Nanobody substitutions against restriction endonuclease subunit S

A leucine in a surface loop, followed closely by a proline and a lysine, marked the site where the starting nanobody was modelled on restriction endonuclease subunit S from Escherichia coli. Every structure and effect described here came from a model's prediction of the complex and its rating of the interface, and none was measured.

The target, possibly one domain of the full protein: MSWPMVSIESVAKVITGKTPPKADPNCFGGNIPFITPSELTDSDYLLKPETTLTEKGLATTKLIPKNSILVCCVGSLGKMAIADLPVATNQQINSVIFDDDKIYYRFGFYALKLLKNDLKKIAPSTT

The starting nanobody: DVQLVESGGGLVQPGGSLRLSCAASESLSRIGYDAWYRQGPGEQRELVAVIFGNGSTKYADSVKGRFTISRDNAKNMVYLLMSNLRPEDTAVYYCNRFNEEPWGQGTQVTVSS

Folding the sequences together gives this model.
Amino acid sequence: MSWPMVSIESVAKVITGKTPPKADPNCFGGNIPFITPSELTDSDYLLKPETTLTEKGLATTKLIPKNSILVCCVGSLGKMAIADLPVATNQQINSVIFDDDKIYYRFGFYALKLLKNDLKKIAPSTT
Amino acid sequence: DVQLVESGGGLVQPGGSLRLSCAASESLSRIGYDAWYRQGPGEQRELVAVIFGNGSTKYADSVKGRFTISRDNAKNMVYLLMSNLRPEDTAVYYCNRFNEEPWGQGTQVTVSS
Repeated sequence: MSWPMVSIESVAKVITGKTPPKADPNCFGGNIPFITPSELTDSDYLLKPETTLTEKGLATTKLIPKNSILVCCVGSLGKMAIADLPVATNQQINSVIFDDDKIYYRFGFYALKLLKNDLKKIAPSTT
Repeated sequence: DVQLVESGGGLVQPGGSLRLSCAASESLSRIGYDAWYRQGPGEQRELVAVIFGNGSTKYADSVKGRFTISRDNAKNMVYLLMSNLRPEDTAVYYCNRFNEEPWGQGTQVTVSS
């Protein structure tokens, strides 16, 4: 039995987040959670975010749907969590959005955690 | 590479209605959502309406109650039904996913008396 060499992009869309212009206070303080690495638990839940966006703020960035896997990616896979509602994220988070017709997102979450652990075993970080 | 082609724009009087269509060149995956954006003269592109894979929707406050987004998965089509149009709805309308390149050419909607 061999692991398939399936790239994540064949079963999921990967979106890098973007921070709304901080100089525009009308982008902040609404109902859209704005997720940064500090809200990731390396578990299936998110901590409550410090920052939220208005719909104006959301228009400047990328909306991430419910059930997406949020991953902090600074060179290698970092902490993860599952979005339990639609969110936006800053540029330090990649969101993995699985095709529901192909992969159930909870399986996707644990597959990514296994991949993260395997990569740490064979490719130590260099700085 | 999925191409998205917008159509259905035109010149309409205030209070009028139009239905915009977005055709995909390939089968639409249910990954994430589909959205309509618009860009008025000299303005930044703004999000107008979103339809998620589960059928739920979200609208910009400026169009709530007047616009309806819908999707026909069998035809790979996304629609925007616009009612009670106002001059400030004048813009080029685009369909897109995740606010990403490539953008289509869009479809012009002009609301004037």

Residues are numbered sequentially along each chain, with no antibody numbering scheme. The loop leucine was target L63, and the binder met it with Y33 from CDR1 and with V50 and F52 from CDR2. Binder I31 and F98 lay against the strand residue I97 of the target, while binder E100 paired with target K13 and K62. Each round made one substitution in the running best, which at first was the starting nanobody.

Round 1. Y33I replaced the CDR1 tyrosine that lay against target L63 and hydrogen-bonded to its backbone. Predicted binding was greatly reduced, and the starting design stayed in place. The model could not settle on a position for the variant. Isoleucine is hydrophobic but is shorter than tyrosine and has no hydroxyl, so it probably gave up both the reach and the hydrogen bond.

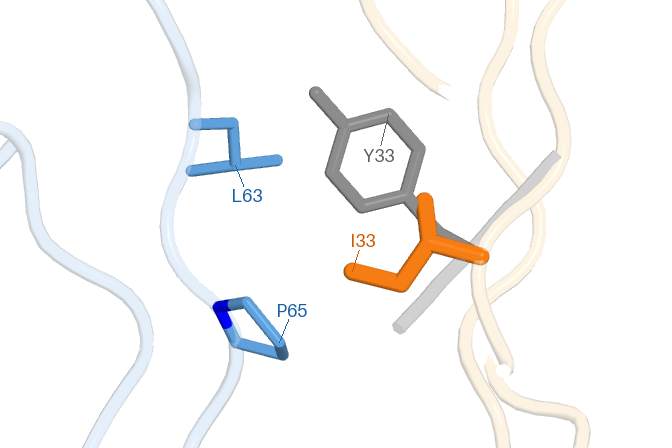
Y33I laid onto the earlier pose near target L63 and P65, with the old side chain in gray, the new one in orange and target residues in blue. Only one of the repeated predictions is pictured each time, with dashes for its possible hydrogen bonds; the text goes by what most predictions agree on, which may be fewer bonds.

Round 2. F52R put an arginine in CDR2 where phenylalanine had rested on target L63, P65 and P86. By the model, the variant was far less likely to bind, and it was dropped. No reliable arrangement of the complex emerged. The leucine and prolines made a nonpolar surface, which presumably offered little to compensate for burying a charged group.

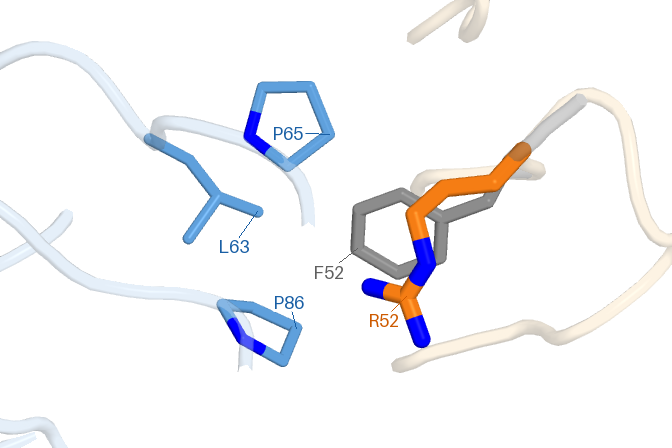
F52R laid onto the earlier pose, with target L63, P65 and P86.

Round 3. Y33W exchanged the tyrosine touching the side chain and backbone of target L63 for a larger aromatic residue. This sharply reduced predicted binding, so tyrosine was retained. The variant's placement was too uncertain to give contacts. An aromatic ring alone was evidently insufficient: the indole may have been too broad, and its NH would not sit where the tyrosine hydroxyl had.

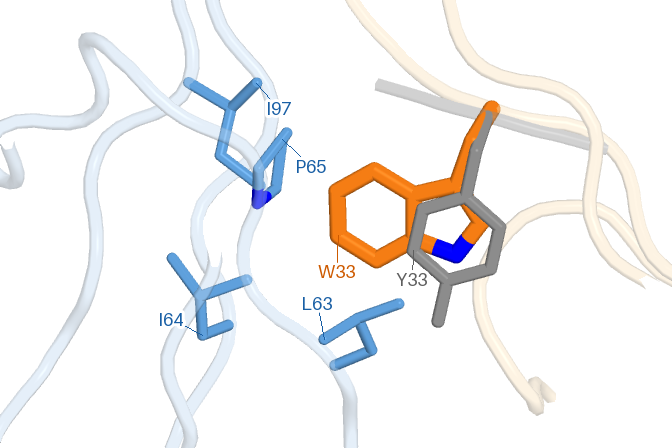
Y33W superimposed on the earlier pose, with target L63, I64, P65 and I97.

Round 4. Y33R introduced a long, positively charged side chain in place of the tyrosine bonded to the backbone of target L63. The model judged binding much less likely, and the substitution was discarded. It also gave no dependable binding geometry. Arginine can donate hydrogen bonds, but its flexibility and charge probably suited the leucine surface less well than a rigid ring.

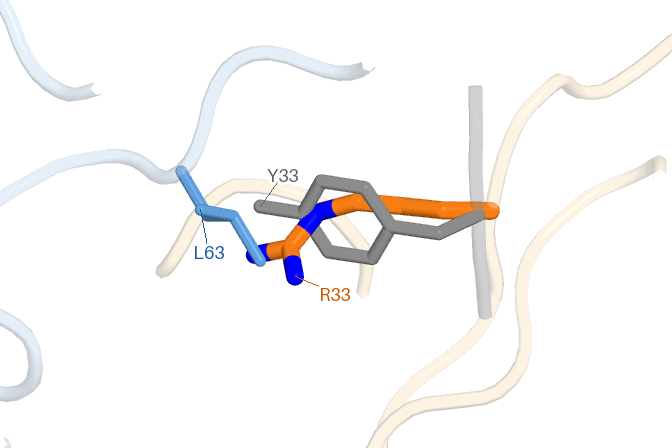
Y33R laid onto the earlier pose beside target L63.

Round 5. S56E changed a CDR2 serine that had made no consistent contact with the target. Predicted binding improved, and the variant became the running best. The glutamate only grazed target K66. In the binder's framework, Q44 gained a hydrogen bond to target N26, E46 came against target E55, and D61 was no longer close to that like-charged residue. Attraction to the lysine may have helped, as may the altered seating of the framework.

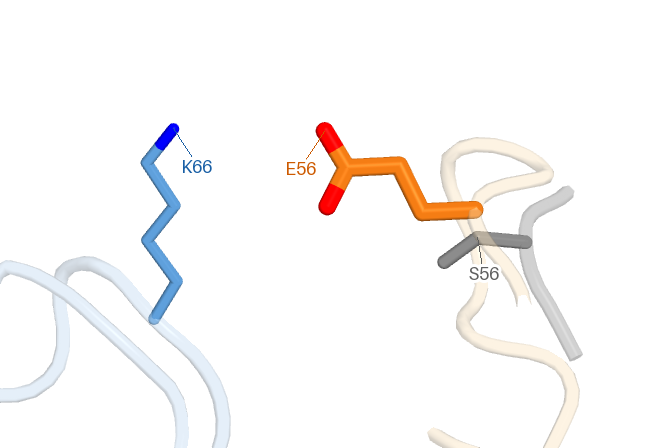
S56E beside target K66.

Round 6. F98N placed a small polar residue in CDR3, where phenylalanine had covered target K13, I15 and I97. The design was more likely to bind, by the model, and F98N was carried forward with S56E. Asparagine made only glancing contact with target K13 and K62, and binder K58 lost its contact with target I32. These losses did not explain the gain, although they suggested that the ring's packing had been dispensable.

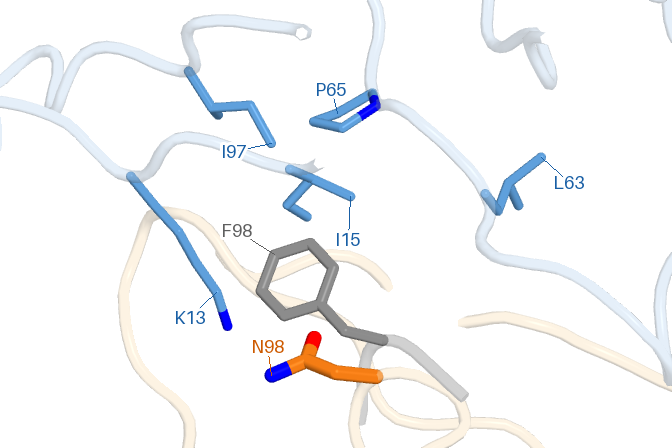
F98N with target K13, I15, L63, P65 and I97.

Round 7. N99Q lengthened a CDR3 asparagine that hydrogen-bonded to the backbone of target A59 and T61 and leaned on T61. Predicted binding was essentially unchanged, and the running best kept asparagine. Glutamine held the bond to A59, lost the one to T61 and lay along target T60, T61 and K62. Binder K58 regained target I32, while binder E100 lost its salt bridge to target K13. The gains and losses may have roughly cancelled.

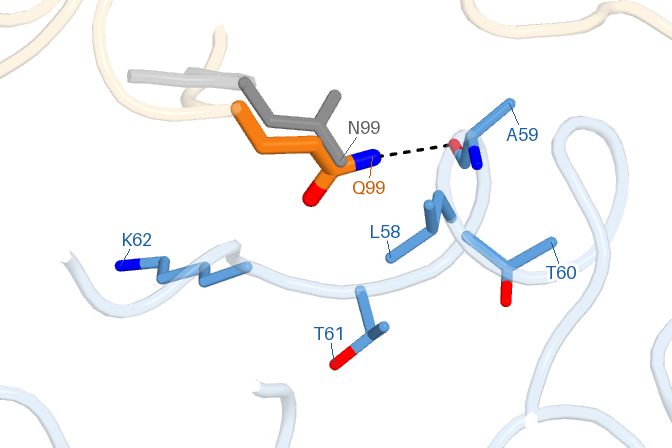
N99Q alongside target residues L58 through K62.

Round 8. E56K reversed the charge of the CDR2 glutamate that lightly touched target K66. A large reduction in predicted binding followed, and glutamate stayed. The new lysine found no lasting partner, and framework R45 of the binder came away from target A59. With glutamate favored over both serine and lysine, the likeliest reading was electrostatic, since a charge near K66 could attract or repel it without close packing.

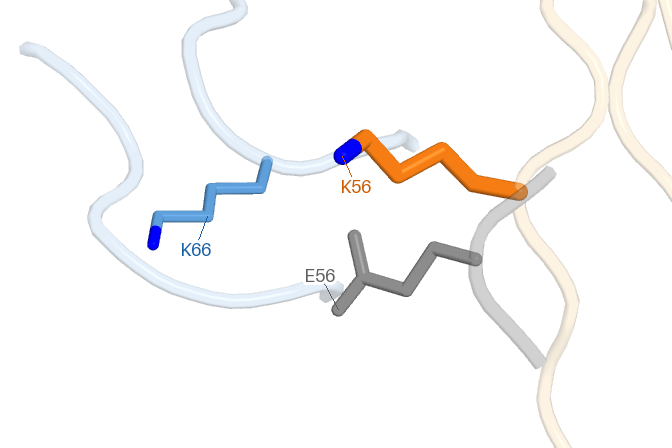
E56K beside target K66.

Round 9. Y33Q substituted an amide for the CDR1 ring that covered target L63 and bonded to its backbone. The variant was rated far less likely to bind and was set aside. Glutamine preserved the backbone hydrogen bond but lost the packing against the leucine. Binder F52 also parted from target P86, and binder E100 from target K13. The hydrogen bond alone thus appeared insufficient, and the ring may have helped to seat its neighbors.

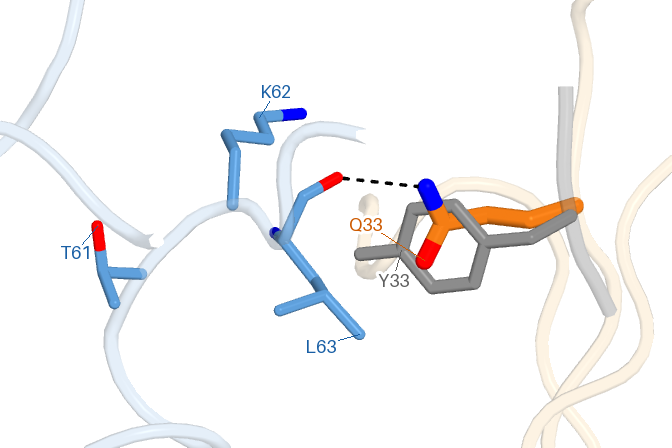
Y33Q with target T61, K62 and L63.

Round 10. K58L replaced a CDR2 lysine that, in the running best, rested on target P86. This improved predicted binding, and K58L joined S56E and F98N. The leucine settled against target I32 instead. A branched hydrocarbon probably matched this nonpolar surface better than lysine did, and it would have avoided the cost of drawing a charged group partly out of water.

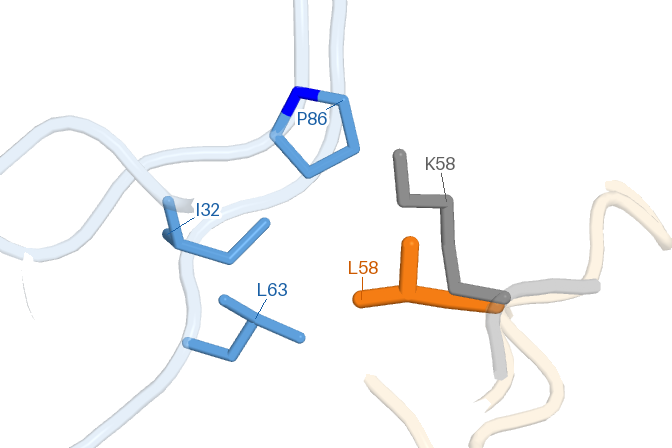
K58L with target I32, L63 and P86.

Round 11. F52I swapped the CDR2 ring spanning target L63, P65 and P86 for a smaller aliphatic side chain. Predicted binding fell steeply, so phenylalanine was kept. Isoleucine reached only P65, and packing was also lost between binder R45 and target A59 and between binder N99 and target T61. Beyond being hydrophobic, this position seemed to need the breadth of a flat ring to bridge the leucine and the prolines.

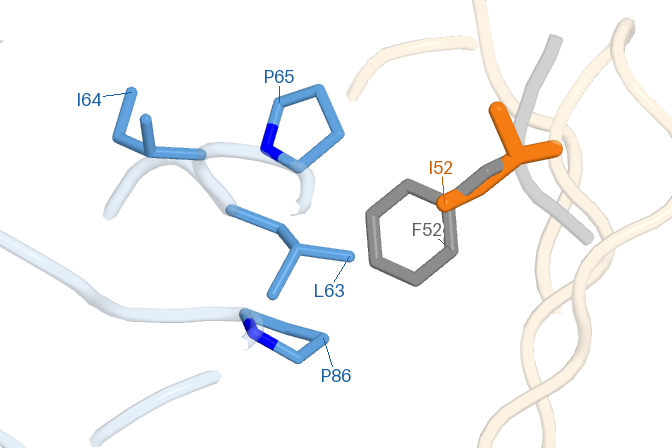
F52I with target L63, I64, P65 and P86.

Round 12. R30P removed a CDR1 arginine that formed salt bridges with target D99 and D101 and lay against the latter. By the model, binding was about as likely as before, and the substitution was not adopted. Proline touched target D99, binder E56 closed onto target K66, and binder D61 gained a backbone hydrogen bond with target E55. Either the salt bridges contributed little, as is common for solvent-exposed pairs, or the new contacts made up for them.

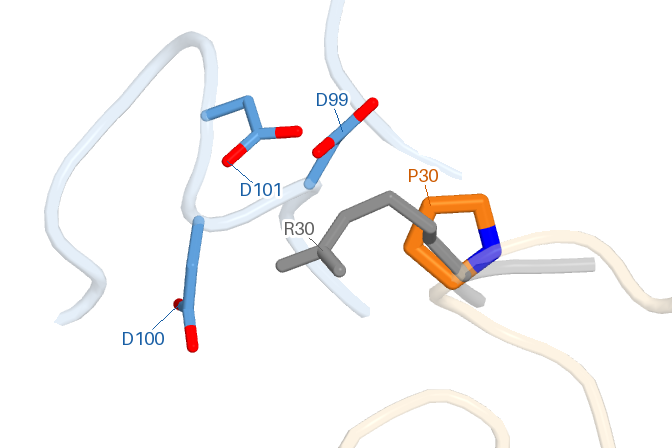
R30P near target D99, D100 and D101.

Round 13. F52E brought a negative charge to the CDR2 position that sat on target L63, P65 and P86. The model made this variant much less likely to bind, leaving the running best as it was. The nanobody adopted a different pose, in which the glutamate formed a salt bridge with target R106 and both hydrogen-bonded to and lay against target Y110. The original nonpolar patch probably could not accommodate a carboxylate, and the polar contacts found elsewhere did not compensate.

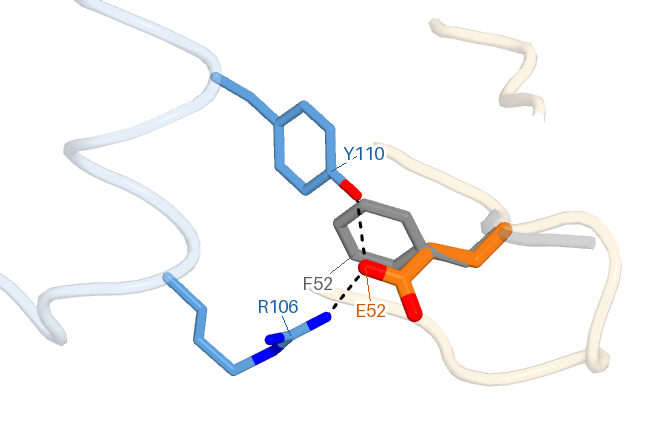
F52E with target R106 and Y110, the old binder laid onto the new pose.

Round 14. Y33R was tried again, now in the S56E/K58L/F98N background, where tyrosine still held the side chain and backbone of target L63. Predicted binding was heavily reduced, and the variant was rejected. As in round 4, the model could not place the nanobody with any certainty. The gains made elsewhere had apparently not relieved the interface of its dependence on this tyrosine.

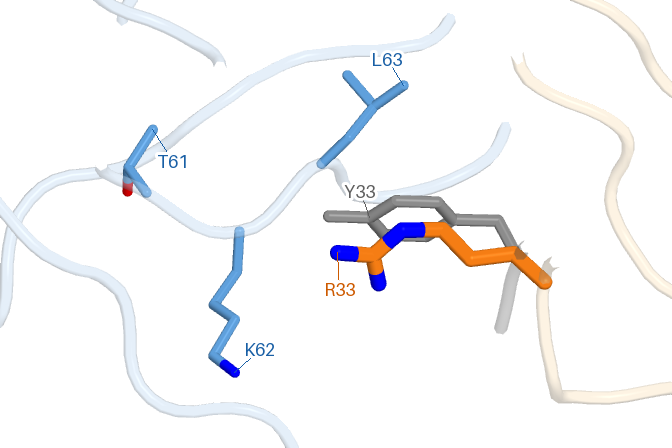
Y33R with target T61, K62 and L63.

Round 15. E100A truncated the CDR3 glutamate, whose salt bridge at this stage was to target K62. There was no appreciable change in predicted binding, and glutamate remained. Alanine scarcely reached the lysine, but binder N98 gained a backbone hydrogen bond with it, and binder L58 picked up target P86. The salt bridge seemed replaceable, perhaps because these nearby adjustments offset its loss.

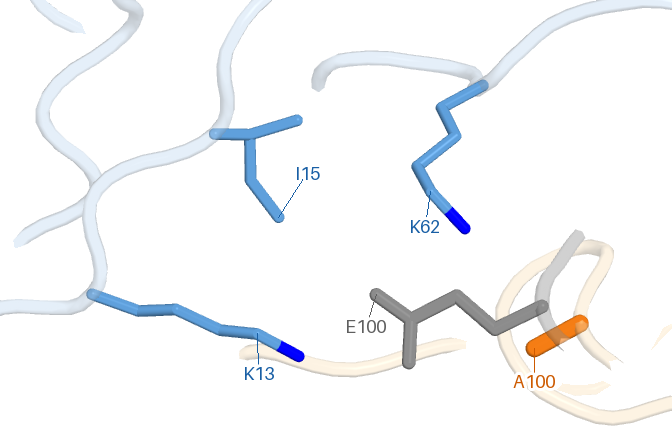
E100A with target K13, I15 and K62.

Round 16. V50I added a methyl group to the CDR2 valine that sat against target L63. The design became far less likely to bind, by the model, and valine was retained. No trustworthy pose was obtained, so contacts could not show the cause. Because binder V50 shared the leucine with Y33 and F52, even a little extra bulk may have crowded a closely fitted cluster.

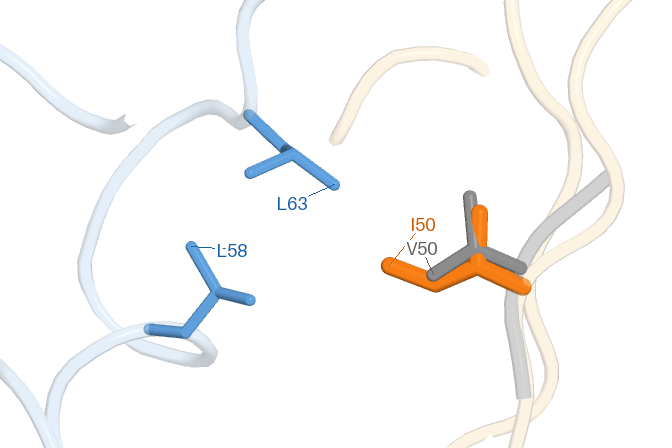
V50I with target L58 and L63.

Round 17. I31V took a methyl group from the CDR1 isoleucine, which by then touched target A12, K13, I97 and D99. Predicted binding was improved, and the substitution entered the running best. Valine stayed in contact with target K13, I97 and D99 but no longer reached A12. The shorter side chain may have fitted this partly polar surface more easily, though the contacts alone did not account for the gain.

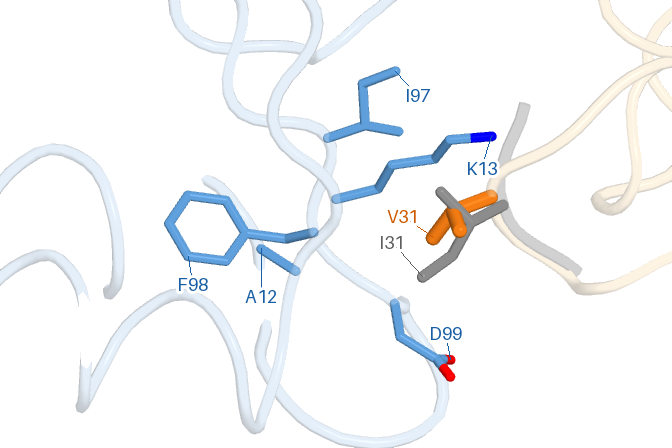
I31V with target A12, K13, I97, F98 and D99.

Round 18. E100D shortened the acidic CDR3 side chain paired with target K62. The model found binding about equally likely, so the running best kept glutamate. Aspartate maintained the salt bridge, binder N98 gained a backbone hydrogen bond with the same lysine, and binder R30 came against target D99. Together with the alanine variant, this suggested that neither length nor charge was critical at binder position 100.

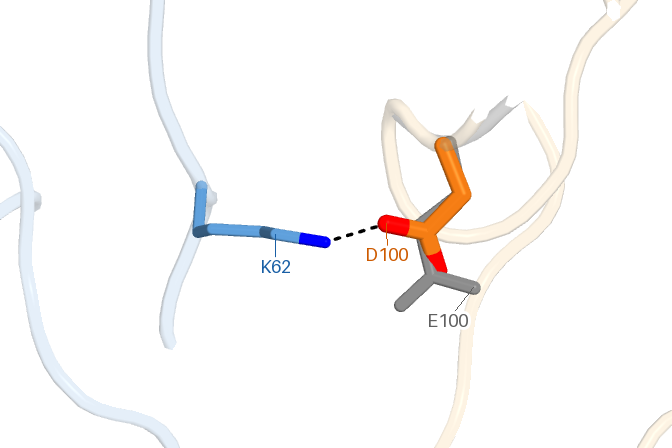
E100D beside target K62.

The best design overall was I31V/S56E/K58L/F98N, which the model placed with confidence and rated far more likely to bind than the starting nanobody.

Its sequence: DVQLVESGGGLVQPGGSLRLSCAASESLSRVGYDAWYRQGPGEQRELVAVIFGNGETLYADSVKGRFTISRDNAKNMVYLLMSNLRPEDTAVYYCNRNNEEPWGQGTQVTVSS

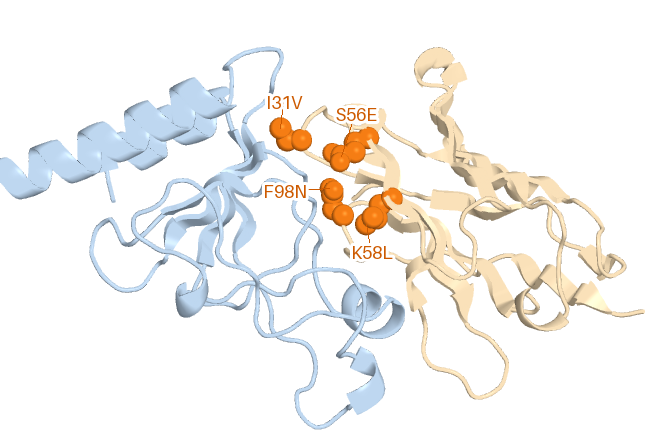
The whole final complex, with the target in pale blue, the binder in pale orange and the side chains of I31V/S56E/K58L/F98N as orange spheres.

Above all, the predictions favored a closely fitted nonpolar cluster around target L63. Binder position 33 called for tyrosine, which combined ring packing with a backbone hydrogen bond. Position 52 called for phenylalanine, extending across to target P65 and P86, and position 50 for the compact valine. Leucine at binder position 58 enlarged this cluster, touching target I32 and L63 in the final complex.

Around that core, the model preferred glutamate at binder position 56, next to target K66, along with valine over isoleucine at 31 and asparagine over phenylalanine at 98. Binder positions 30, 99 and 100 tolerated the substitutions tried, even where salt bridges were lost. The framework also took part, with binder Y37 and E43 through L47 lying along the target helix that carried E55, K56, L58 and A59, although no substitution tested those contacts. What the predictions argued against was a positive charge facing target K66, extra bulk at binder position 50, a charged or smaller aliphatic residue at 52, and any replacement at 33 that gave up the shape or the hydrogen bond of tyrosine.